Student: Which surface of the target does this nanobody cover?

Tutor: A helical face of TnpV, a protein from Lachnospiraceae. All structures and binding outcomes here are computed, and no experiment has checked them.

Student: Here is the target: MDYLKQHRRVTYLNLLTSGRLNSYPADIDRQAQERLERLIEGMKQAQGITERLKAENALEWVGRMNNIRACAREIVNEEIVYMD

And the starting nanobody: DVQLQESGGGSVQAGGSLTLSCTASGLYFSGRMFGWYRQAPGKERELIATITSPRFINYKDSVQGRFIITRDNTGDNTKSTVTLQMNRLKPEDTAVYYCNTFNFIVLVITWGQGTRVTVSS

Co-folded model of the target and the binder:
Amino acid sequence: MDYLKQHRRVTYLNLLTSGRLNSYPADIDRQAQERLERLIEGMKQAQGITERLKAENALEWVGRMNNIRACAREIVNEEIVYMD
Amino acid sequence: DVQLQESGGGSVQAGGSLTLSCTASGLYFSGRMFGWYRQAPGKERELIATITSPRFINYKDSVQGRFIITRDNTGDNTKSTVTLQMNRLKPEDTAVYYCNTFNFIVLVITWGQGTRVTVSS
């Protein structure tokens, strides 16, 4: 089932980037990268990921960061699909 | 705005079980990342379990195998419930338990008010 149709993000992504889709492929790549970085930072803050955690438990830090990056990429990929 | 409400806290003897619930509701809400934290008196708040859509679950080592986080993945995008099943409880699990969520649309972290869990010897 395509639940993404019910959560169409084209308008939301356009609001976030406001009129920047006119330079089609390069603008989409840049907007996706900016969105990804903002998501990753917010997820790190929500889970309390710090340099202290990295120093004290590198394996836990790596595992949590890998999961955060994967989730953020899935969100951004869904948002790009909605734009088509 | 997203609102969180925790419930299910209470008192239990060591070896017992409790189920905590965290219900998120509000404006358009995607509900992809939830965390359970706890804070014992005089201690720092610690992250004990996370569930991040679509499939990432992490536990702190001290609760691994005893606690189970689950999320209701059905229904309305304006409400979501996350559950923490706590089994084989120990006195060191005594704390105020909080949930949080991260809203991917507005990039805001929301915290619940907390629910107290007391585990007696």

What touches what?

Tutor: Numbering sequentially along each chain, the binder's CDR3 lies over target Arg35 through Ala46 and reaches Ile75. CDR2 meets the target between Asn67 and Glu74, while CDR1 and the framework add contacts around Gln47. Each step is compared with the best design so far, the reference.

Student: We begin with F29A and N58S. What happens?

Tutor: The pair comes out ahead in the prediction and becomes the reference. Binder position 29, in CDR1, has no stable contact either way. In CDR2, Ser58 gives up asparagine's hydrogen bond to target Asn67. Binder Lys60 gains a salt bridge to target Glu60, binder Arg32 loses one to Glu78, and some packing shifts. Neither swap can be credited alone.

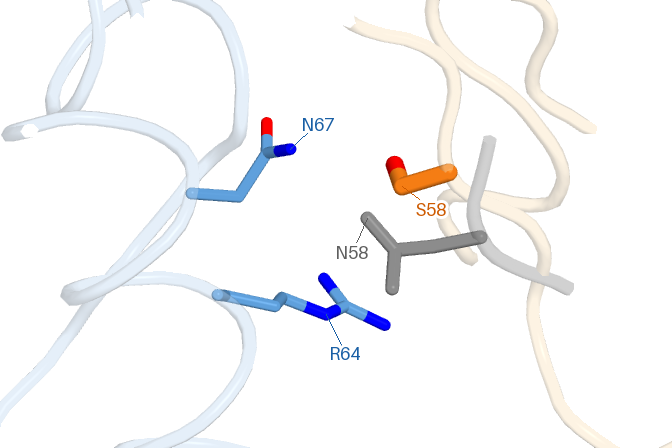
N58S near target Arg64 and Asn67, with the old side chain gray, the new orange and target residues blue. Dashes in these pictures mark polar contacts in a single prediction; the text follows the consensus of the predictions, so the two can differ.

Student: What about N100V, in CDR3?

Tutor: It comes out far behind in the prediction. Binder Asn100 hydrogen-bonds to the backbone of target Ala46. Valine's side chain cannot, and the variant has no reliable placement on the target.

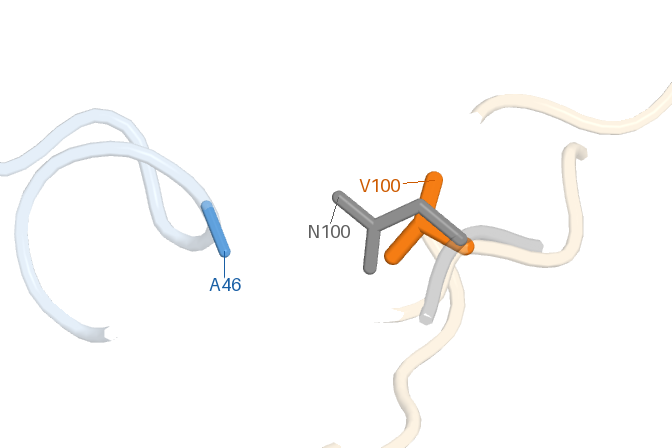
N100V laid onto the earlier pose, beside target Ala46.

Student: And N100E?

Tutor: Also far behind in the prediction, again without a trustworthy pose. Glutamate is longer, charged and normally unable to donate a hydrogen bond, so polarity alone seems insufficient here.

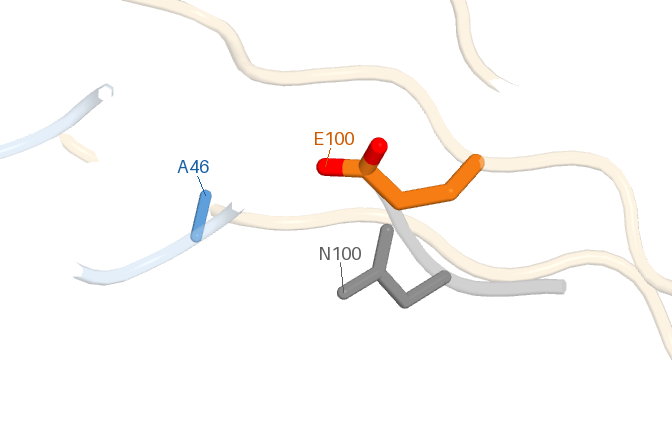
N100E beside target Ala46.

Student: How do M33Y and R55Y fare?

Tutor: The prediction puts them behind. In CDR1, Tyr33 extends methionine's packing from target Met43 to Ala46 and Gln47, and binder Arg32 regains its salt bridge. But CDR2's Tyr55 only grazes target Glu74, where arginine paired with the charge. That loss may outweigh the gains.

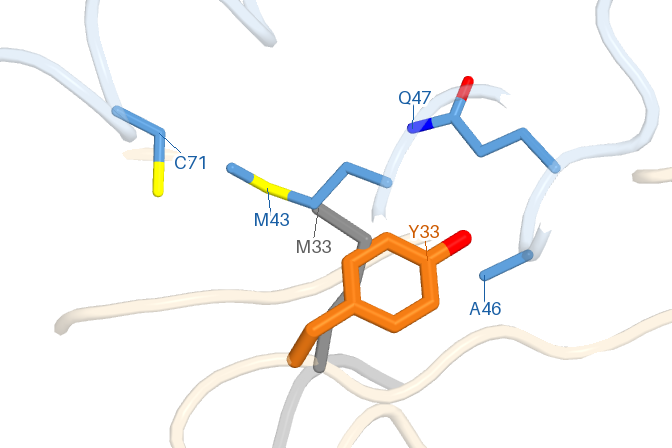
M33Y among target Met43, Ala46, Gln47 and Cys71.

Student: What does V106T do?

Tutor: It comes out ahead in the prediction and joins the reference. Neither residue at this CDR3 position holds a contact with the target, so contacts don't explain it. Perhaps the more polar threonine suits an exposed spot.

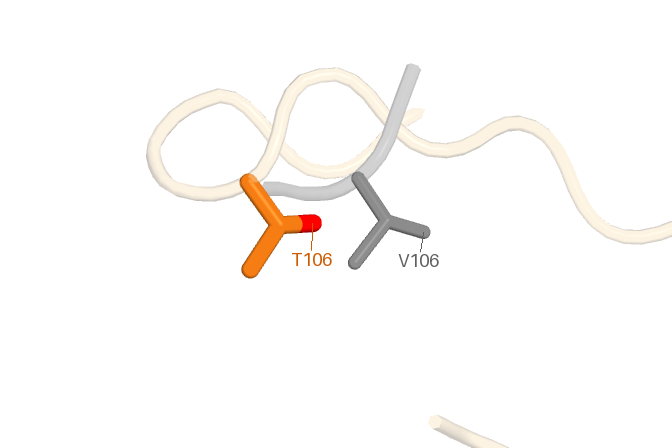
V106T, with no target residue close enough to draw.

Student: And S30N, in CDR1?

Tutor: It comes out level in the prediction, so the reference stands. Serine only brushes target Tyr3, and asparagine finds no lasting partner.

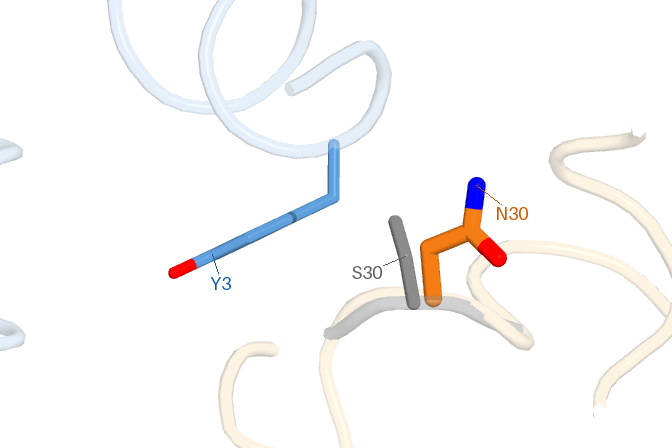
S30N near target Tyr3.

Student: Suppose we combine S30I with I109Y?

Tutor: That lands far behind in the prediction, in a different pose. Binder Ile30 now rests against target Glu78, Glu79 and Tyr82, while CDR3's Tyr109 loses isoleucine's packing on Gln45 and Ala46. Either swap could drive the move.

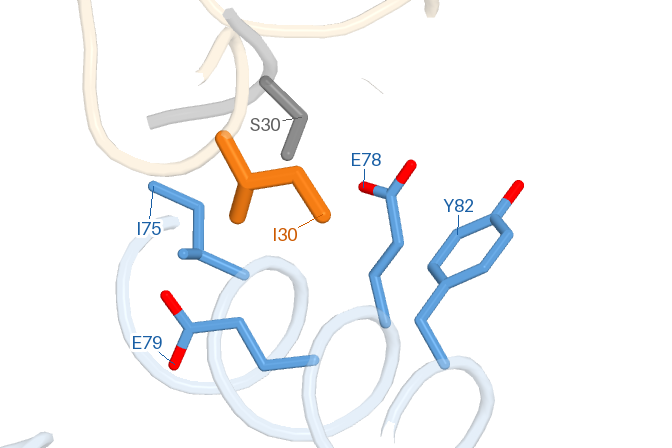
S30I near target Ile75, Glu78, Glu79 and Tyr82, with the old binder laid onto the new pose.

Student: What about S30N with V108T?

Tutor: The prediction shows a tie, and neither is kept. Binder Asn30 just skims target Asp2 and Tyr3, and CDR3 position 108 stays unengaged with either side chain.

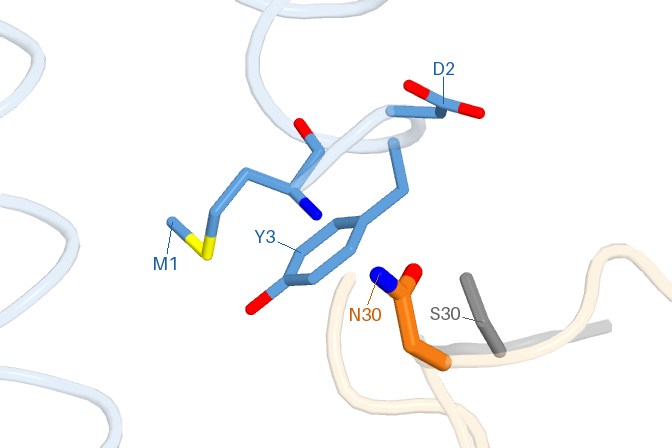
S30N near target Met1, Asp2 and Tyr3.

Student: And S30Y with F102L?

Tutor: They come out far behind in the prediction, with the pose changed. CDR3's Phe102 covers target Leu39, Gly42 and Met43, whereas leucine hardly reaches Ala46. Binder Tyr30 settles on Glu78, Glu79 and Tyr82, as Ile30 does. A bulky hydrophobic residue there may favor another orientation, though losing the Phe102 ring could too.

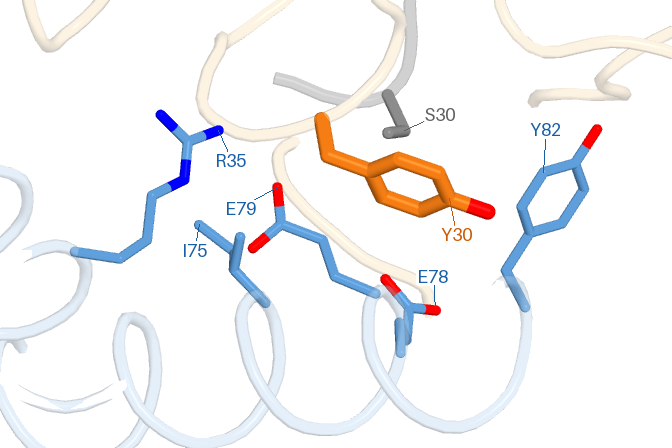
S30Y near target Glu78, Glu79 and Tyr82, with the old binder laid onto the new pose.

Student: Where do I57L and F104Y leave us?

Tutor: Far behind in the prediction, although the contacts look unchanged. CDR2 position 57 still grazes target Asn67. CDR3's Tyr104 keeps the backbone hydrogen bond to target Arg35 and the packing on Leu39, Met43 and Ile75. A hydroxyl among those hydrophobic residues might be costly, but I57L is not ruled out.

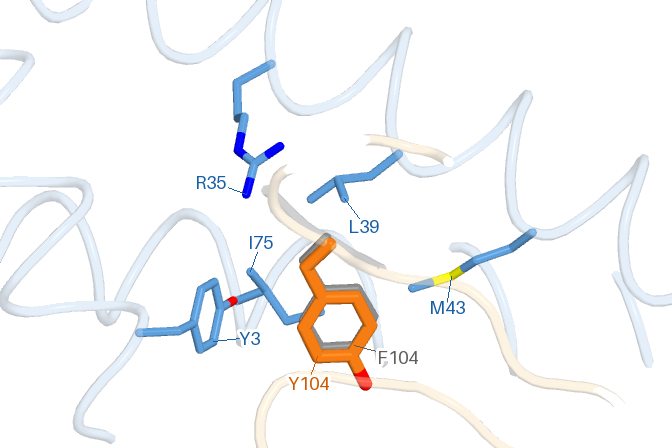
F104Y among target Tyr3, Arg35, Leu39, Met43 and Ile75.

Student: How about S58V and N100S?

Tutor: This step falls far behind in the prediction. Binder Val58 packs against target Asn67, which serine only skims, but Ser100 loses the hydrogen bond to Ala46, perhaps being too short. The binder's Lys60 salt bridge and Leu107 packing on Arg38 also go, though Phe102 reaches Ala46. The earlier swaps at position 100 make N100S the likelier cause.

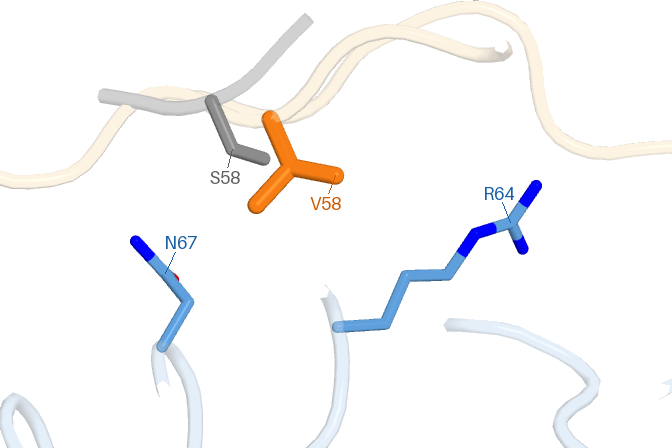
S58V near target Arg64 and Asn67.

Student: What comes of F56Y with I57R?

Tutor: The prediction places them far behind. Binder Tyr56 keeps phenylalanine's packing on target Ala70, Cys71 and Glu74 and adds a hydrogen bond to Glu74, while Arg57 remains marginal at Asn67. Contacts don't explain the drop. Both variants replacing binder Ile57 fare poorly, so it may support CDR2's shape, but neither isolates it.

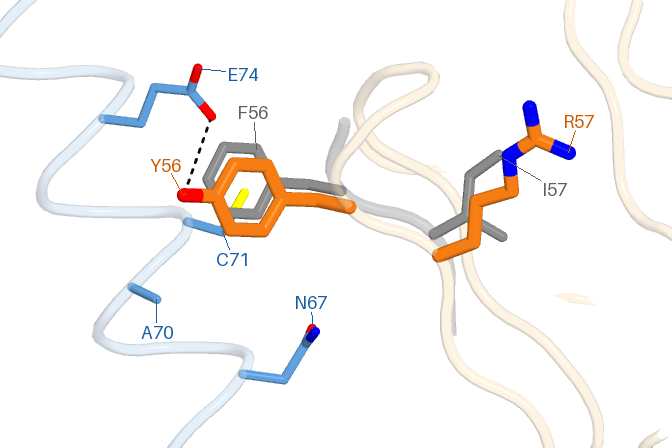
F56Y and I57R near target Asn67, Ala70, Cys71 and Glu74.

Student: And S30N with R32V?

Tutor: Together they come out ahead in the prediction, giving a new reference. Binder Asn30 now packs against target Tyr3, while position 32 has no stable contact before or after. Since S30N alone changes little, R32V seems to matter, by itself or by helping CDR1 position Asn30.

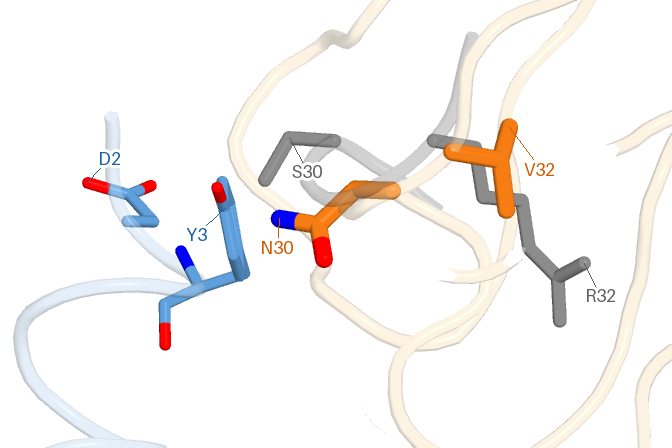
S30N and R32V, with target Asp2 and Tyr3.

Student: What does T50F do in CDR2?

Tutor: It comes out behind in the prediction. The ring adds target Asn67 and Cys71 to threonine's contact with Gln47. However, binder Asn30 leaves Tyr3, binder Leu47 loses its backbone hydrogen bond to target Arg64, and binder Lys60 nears that same positive arginine. The extra bulk may shift the fit.

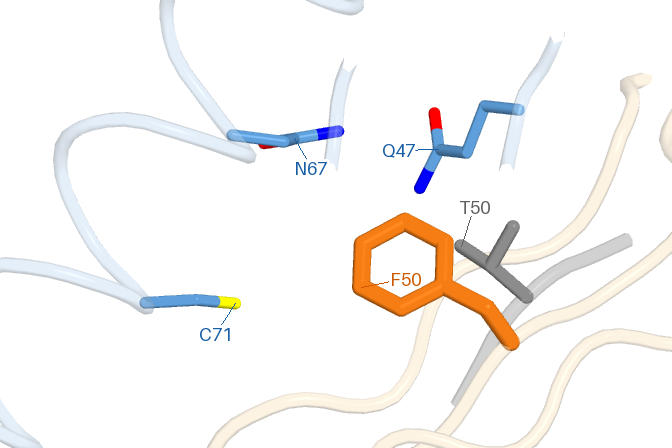
T50F among target Gln47, Asn67 and Cys71.

Student: And R55E with L107F?

Tutor: They trail the reference in the prediction. CDR3's Phe107 adds target Leu39 to leucine's contact with Arg38, but binder Glu55 cannot pair with the likewise negative Glu74, and Asn30 slips off Tyr3. As with R55Y, losing the salt bridge is a plausible cause.

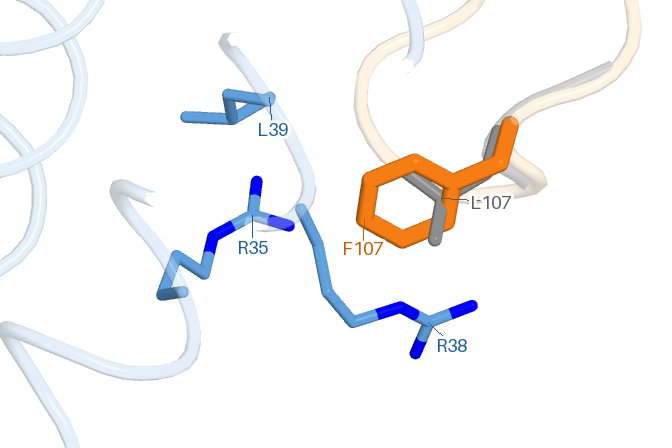
L107F near target Arg35, Arg38 and Leu39.

Student: How do G31D and I109V compare?

Tutor: In the prediction they come out behind. Where glycine brushes target Tyr3, CDR1's Asp31 packs against and hydrogen-bonds to His7, and binder Phe102 reaches Ala46. Yet the shorter Val109 keeps only Ala46, losing Gln45, and binder Asn30 and Phe104 both leave Tyr3. The new bond apparently doesn't compensate.

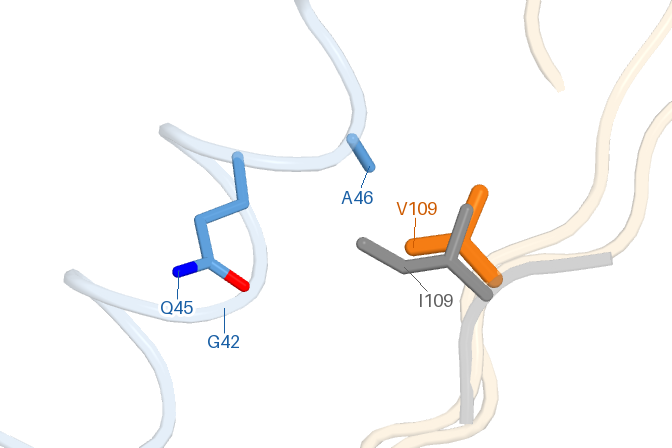
I109V near target Gly42, Gln45 and Ala46.

Student: What about I105T and I109L?

Tutor: This pair ends up behind in the prediction. CDR3's Thr105 loses isoleucine's packing on target His7, and Leu109, like valine, holds Ala46 but not Gln45. Binder Tyr37 gains a hydrogen bond to the Gln47 backbone, while Asn30 again leaves Tyr3. Reduced packing by either swap could be responsible.

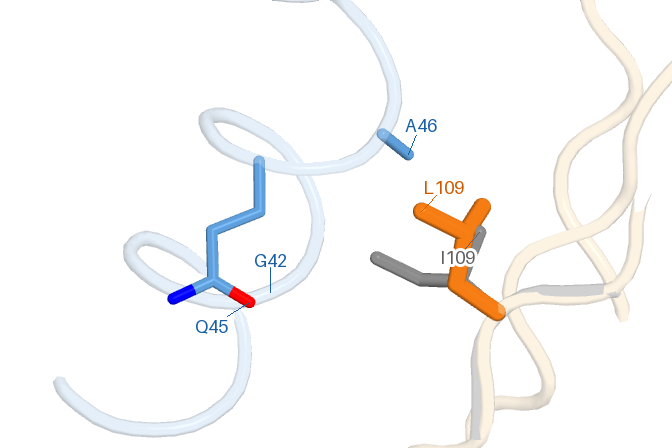
I109L near target Gly42, Gln45 and Ala46.

Student: Which design is best overall?

Tutor: The one carrying F29A, S30N, R32V, N58S and V106T. It comes out far ahead of the start in the prediction, with a confidently modeled interface.

Its sequence is: DVQLQESGGGSVQAGGSLTLSCTASGLYANGVMFGWYRQAPGKERELIATITSPRFISYKDSVQGRFIITRDNTGDNTKSTVTLQMNRLKPEDTAVYYCNTFNFITLVITWGQGTRVTVSS

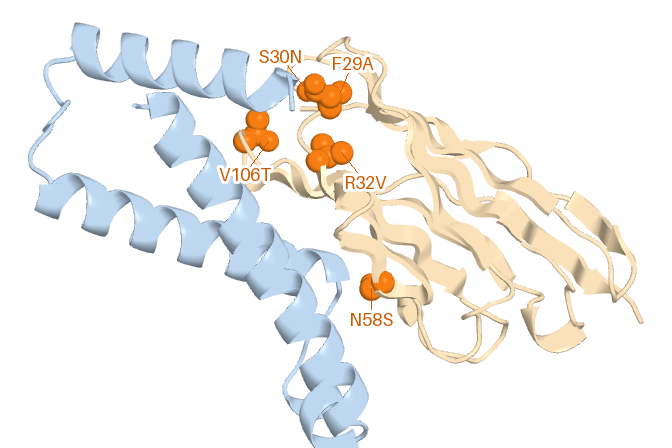
The final complex, target pale blue and binder pale orange, with side chains changed from the start as orange spheres.

Student: So what does this target want from a binder?

Tutor: The predictions favor asparagine at binder position 100, bonding to the target's Ala46 backbone, and Phe102 and Phe104 over the hydrophobic patch around Leu39 and Met43. They favor Ile109 against Gln45 and Ala46, Ile105 against His7, a small residue at 50, and Phe56 on Ala70 and Cys71. Around these, binder Arg55, Lys60 and Glu44 complement target Glu74, Glu60 and Arg52. Only positions 50 and 100 among these are changed in isolation, so the others are less certain.

The favored swaps lie at the margins or away from the target, and mostly make side chains smaller or more polar. The predictions argue against replacing Asn100, removing the positive charge at 55 or adding bulk at 50, and more tentatively against disturbing Ile57 or putting large hydrophobic residues at 30. An added contact often fails to pay for one lost elsewhere.